Ranking mutants of a minibinder against ribosomal protein uS7

The target is bacterial small ribosomal subunit protein uS7.

Target sequence: MAKKGSGYGPRGGDFRYNDEAVARLINAIMLDGKKVVATKIVYDAFDIIANKVEGGDALEVFRKAMGNVAPLVEVRSKRVGGATYQIPMEVPASRRTALAFRWIKQFAARRGGRSMAEKLAAELLDASNEQGASVKKRDEVHRMAEANKAFAHFRF

Starting binder sequence: SVNEKFSAEEALEVLLYFMILDEKDEKKLKEIFKKSGKEEISASEVADLFEKNGALDIFEKFLKKLYSGGEFSDKEIKEDMKDAVVALYEQYNQ

Nothing here is measured in a lab: every structure and every mutation's effect is a computed prediction.

Problem. The starting binder is the first parent. How does it respond to A84G+E90L, both in its helix 5?

Solution. Computed binding goes up, and this mutant becomes the parent. Binder A84 rests against target F151, whereas G84 only grazes target F151 and F154. Binder A87 gains contact with target A150, while binder S68 loses a hydrogen bond to target Q86. Removing a methyl group may let the helix settle closer. Position 90 has no lasting target contact before or after, but neither mutation is tested alone, so the credit cannot be divided.

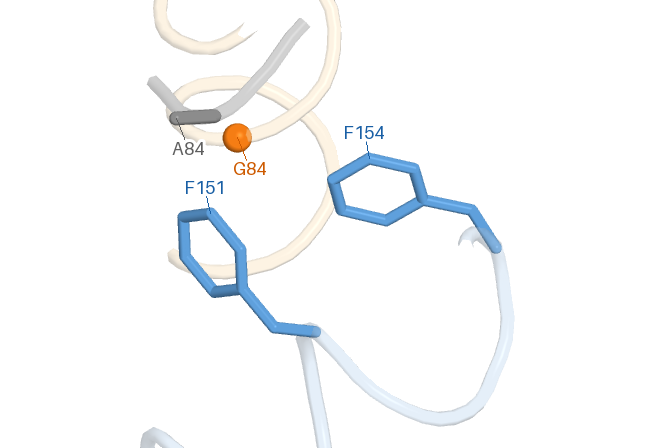
A84G beside target F151 and F154, with the old side chain gray, the new one orange and target residues blue. Here and below, any dashes link polar atoms that lie close in one sampled model; some don't hold up in repeat predictions, and the text doesn't count them.

Problem. What does L66Q do in binder helix 4?

Solution. The mutant is expected to be a weaker binder, so the parent stays. L66 lies against target A147, N148 and F151. Glutamine keeps the F151 contact and hydrogen bonds to N148, including its backbone, but leaves A147. Target R155 also loses its hydrogen bond with binder Y67 and its salt bridge with binder D80. The new polar bonds apparently do not repay the loss of leucine's nonpolar fit.

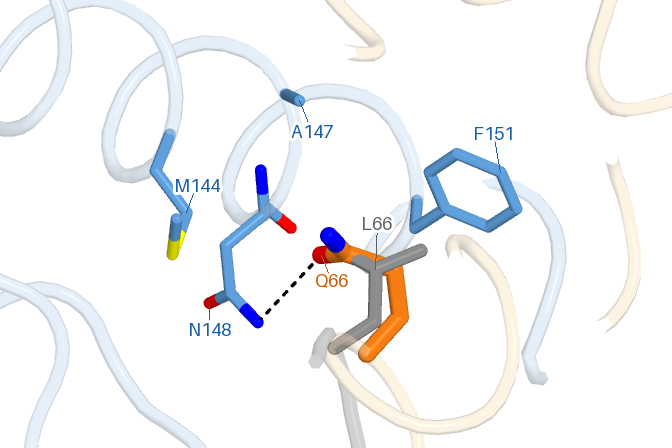
L66Q with target M144, A147, N148 and F151.

Problem. How does Y17Q, in binder helix 1, compare with the parent?

Solution. Computed binding goes down sharply, and Y17 is kept. Tyrosine lies against target R143 and hydrogen bonds to target E146. The mutant cannot be placed reliably on the target, so its contacts are unknown. Glutamine can form hydrogen bonds too, but probably lacks the reach and broad ring surface used here.

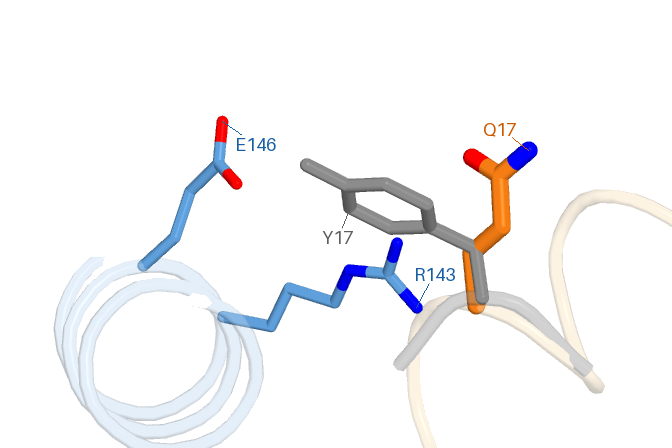
Y17Q laid onto the parent's pose, with target R143 and E146.

Problem. What if the same position takes a negative charge, as in Y17D?

Solution. A far weaker binder is expected, and the mutant is set aside. No dependable pose emerges. Aspartate removes the ring that meets target R143 and brings a like charge near target E146, the former hydrogen bond partner. Since neutral glutamine also fares badly, losing tyrosine is the simplest shared explanation.

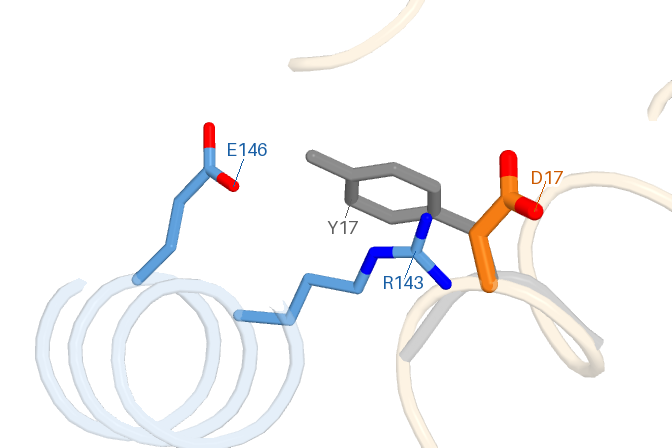
Y17D overlaid on the parent's pose, beside target R143 and E146.

Problem. What follows from D83M+G84W in binder helix 5?

Solution. Computed binding falls steeply, and neither mutation is kept. In the parent, D83 touches target F154, and G84 sits just within reach of target F151 and F154. The mutant's placement is uncertain. Tryptophan may be too bulky for the space beside those rings, though its effect cannot be separated from methionine's.

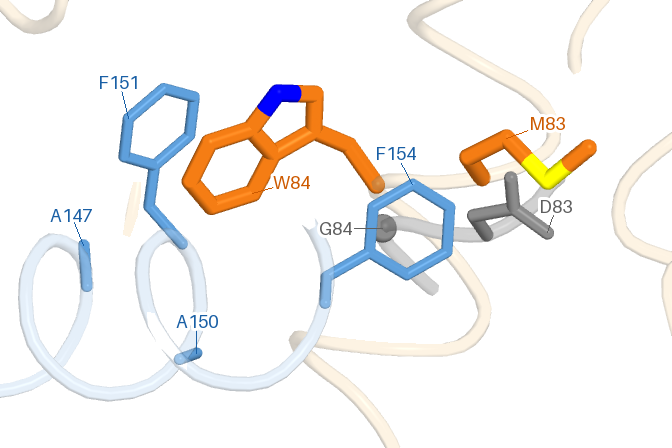
D83M+G84W with target A147, A150, F151 and F154.

Problem. S68G+L88V changes a binder loop and helix 5 together. Which way does the prediction move?

Solution. Computed binding goes far down, leaving the parent in place. Binder S68 meets target Q86, and binder L88 nestles against target A147 and F151, but the mutant has no trustworthy pose for comparison. Valine is shorter than leucine and less suited to helices, while glycine makes loops more flexible. Either or both could be responsible.

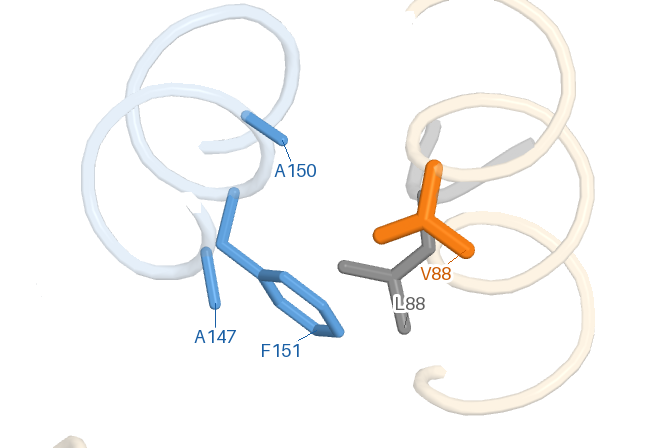
L88V laid onto the parent's pose, with target A147, A150 and F151.

Problem. How does the binder fare with D83P in helix 5?

Solution. It is expected to bind much more weakly, so D83 stays. The parent's aspartate leans on target F154, while the mutant finds no convincing position. Proline lacks the backbone hydrogen that helical bonding needs, so it may distort a helix that carries several interface residues.

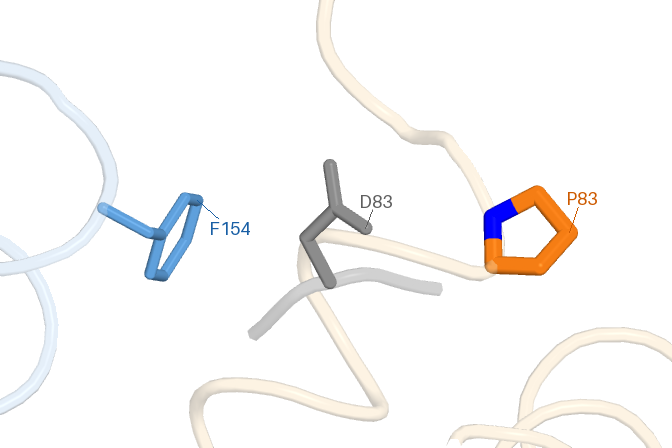
D83P superimposed on the parent's pose, near target F154.

Problem. What is the effect of L88Y in the same helix?

Solution. The drop in computed binding is large, and the mutation is discarded. Leucine fits against target A147 and F151, but tyrosine's contacts cannot be assigned with confidence. Its larger ring and polar hydroxyl plausibly suit this close, nonpolar patch poorly.

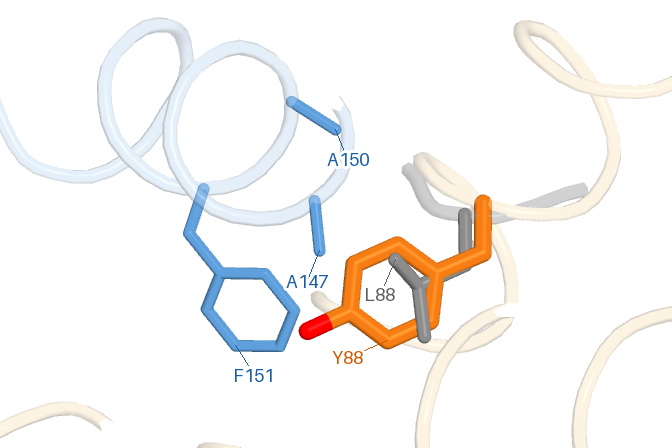
L88Y placed on the parent's pose, with target A147, A150 and F151.

Problem. Y67W exchanges one aromatic residue for another in a binder loop. What happens?

Solution. Computed binding is about level, and the parent is retained. Y67 both lies against target R155 and hydrogen bonds to it. Tryptophan keeps the contact without the bond, which suggests that this hydrogen bond contributes little.

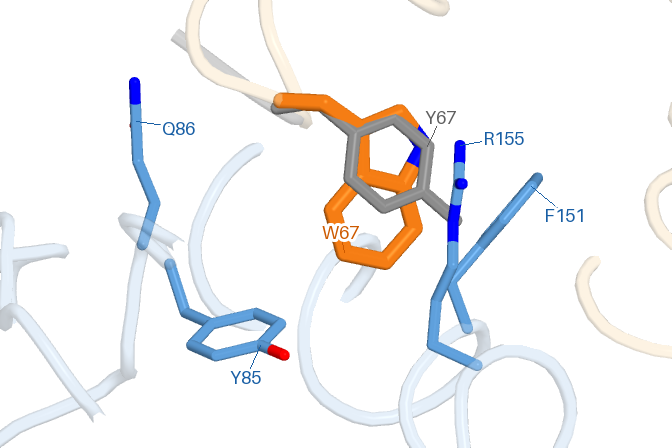
Y67W among target Y85, Q86, F151 and R155.

Problem. What does S68T do at the neighboring loop position?

Solution. Expected binding is essentially unchanged, and the mutation is not carried forward. Serine touches target Q86, whereas threonine meets target T84 and hydrogen bonds to its backbone. Binder Y17 gains packing against target E146, while the binder's Y67 hydrogen bond and D80 salt bridge to target R155 disappear. These changes may offset one another, or each may matter little.

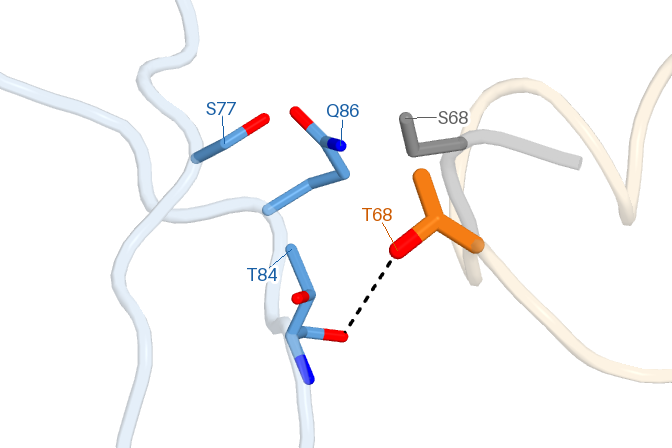
S68T with target S77, T84 and Q86.

Problem. How does this parent respond to S68P?

Solution. Computed binding goes down a long way, and the parent stands. With no reliable pose, it is unclear what becomes of serine's contact with target Q86. Proline restricts the backbone, which may be awkward in this particular sequence, but the contacts do not explain the result.

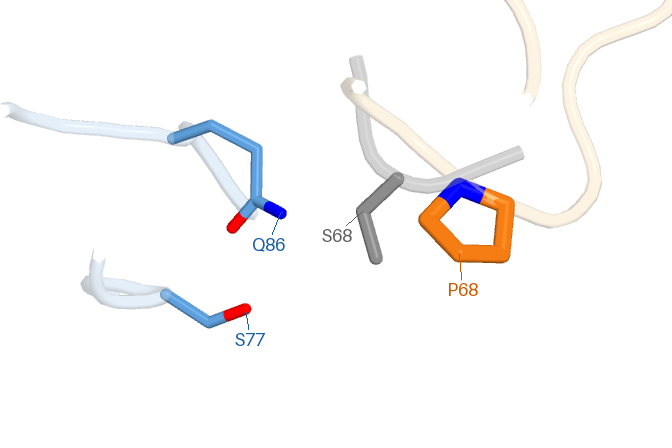
S68P laid onto the parent's pose, with target S77 and Q86.

Problem. D80L replaces a charged side chain in binder helix 5 with a nonpolar one. What is the result?

Solution. The mutant is expected to be a stronger binder and becomes the new parent. D80 forms a salt bridge with target R155, whereas leucine only brushes target F151 and F154. The hydrogen bond from binder Y67 to target R155 also goes. A nonpolar residue may suit this aromatic neighborhood better, and a salt bridge can be worth little when both partners must shed water to form it.

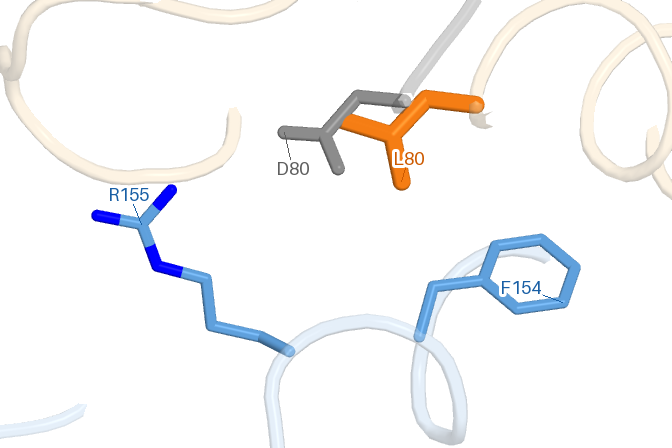
D80L beside target F154 and R155.

Problem. With L80 in place, how does L66V in binder helix 4 fare?

Solution. Computed binding goes down, so L66 remains. Leucine spans target A147, N148 and F151, but valine reaches only F151. Binder L63 and Y67 pick up contacts with that same ring without making up the difference. Together with L66Q, this suggests that the position needs both length and nonpolar character.

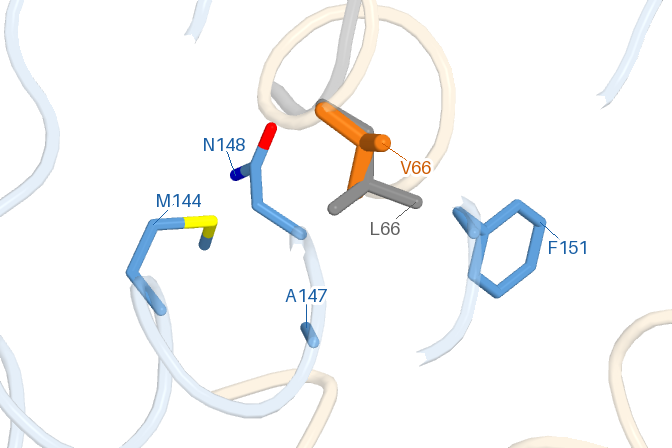
L66V with target M144, A147, N148 and F151.

Problem. What does G84Q do in binder helix 5?

Solution. It gives a much weaker predicted binder, and glycine is kept. G84 makes only glancing contact with target F151 and F154, and the mutant cannot be positioned with confidence. Crowding is a likely cause, consistent with the paired mutants containing A84G and G84W. A residue with little contact can still matter by leaving room.

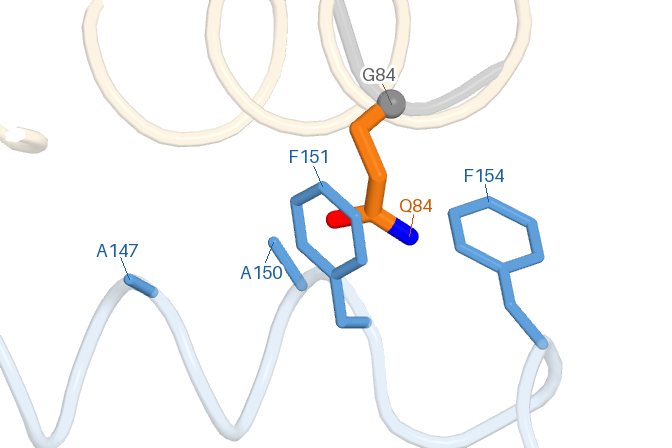
G84Q overlaid on the parent's pose, with target A147, A150, F151 and F154.

Problem. What does the loop mutation S68P do to the current parent?

Solution. Computed binding goes up, and the mutant takes over as parent. Proline keeps serine's contact with target Q86, while binder Y67 no longer rests on target R155. The earlier S68P mutant differs from this one only in having D80 rather than L80, so proline's predicted effect depends on that position. Perhaps a stiffer loop fits once the salt bridge to target R155 is gone, though the contacts do not establish this.

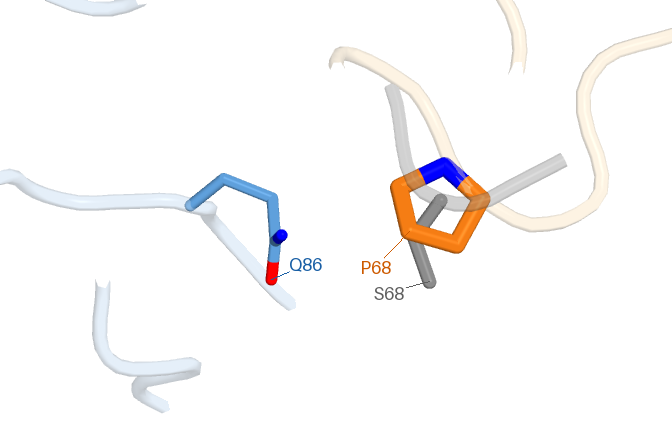
S68P beside target Q86.

Problem. How does Q91Y, in binder helix 5, compare with the parent?

Solution. The mutant is expected to be a far weaker binder and is dropped. Glutamine touches target E146 and A150, and tyrosine keeps both while adding target K149. However, binder A87 loses target A150, and binder L88 loses target A147. The larger ring may pry the helix away from the surface, gaining a contact at the expense of more useful ones.

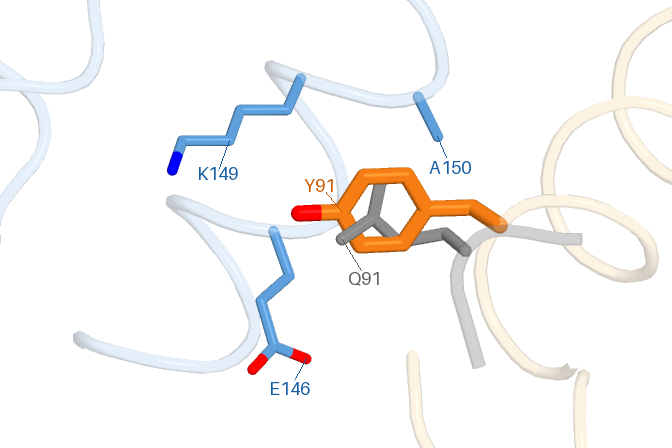
Q91Y with target E146, K149 and A150.

The best design overall carries S68P+D80L+A84G+E90L. It is expected to be a far stronger binder than the start, and its interface is predicted with confidence.

Final binder sequence: SVNEKFSAEEALEVLLYFMILDEKDEKKLKEIFKKSGKEEISASEVADLFEKNGALDIFEKFLKKLYPGGEFSDKEIKELMKDGVVALYLQYNQ

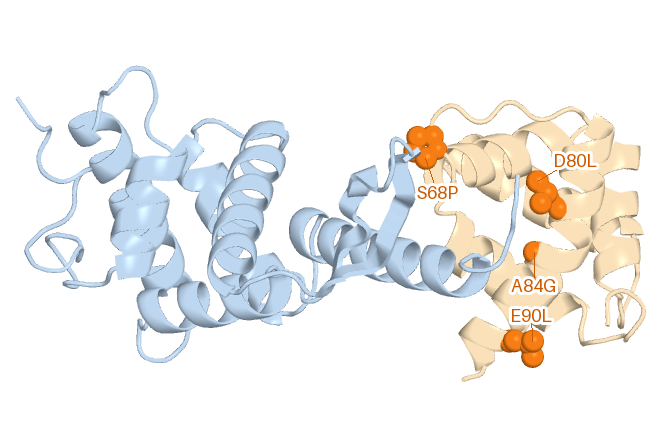
The whole final complex, with the target pale blue, the binder pale orange and side chains that differ from the start as orange spheres.

The predictions favor a close nonpolar fit around target A147, A150 and F151, supplied by binder F18, F62, L66, A87 and L88. Leucine outranks the alternatives tried at 66 and 88, although L88V is tested only in a pair. Binder position 17 favors tyrosine, which lies against target R143 and hydrogen bonds to target E146. Binder I20 and K65 add contacts with target E140 and M144, respectively, but their preferences are untested.

Near target F151, F154 and F156, the predictions favor glycine at binder position 84 and leucine over aspartate at 80. In the final model, binder L80 and Y67 both meet target F156, and proline at binder position 68 is favored only alongside L80. The predictions argue against bulk at binder position 84, tyrosine at 88 or 91, proline at 83, and trading the fitted side chains at 17 and 66 for polar or shorter ones.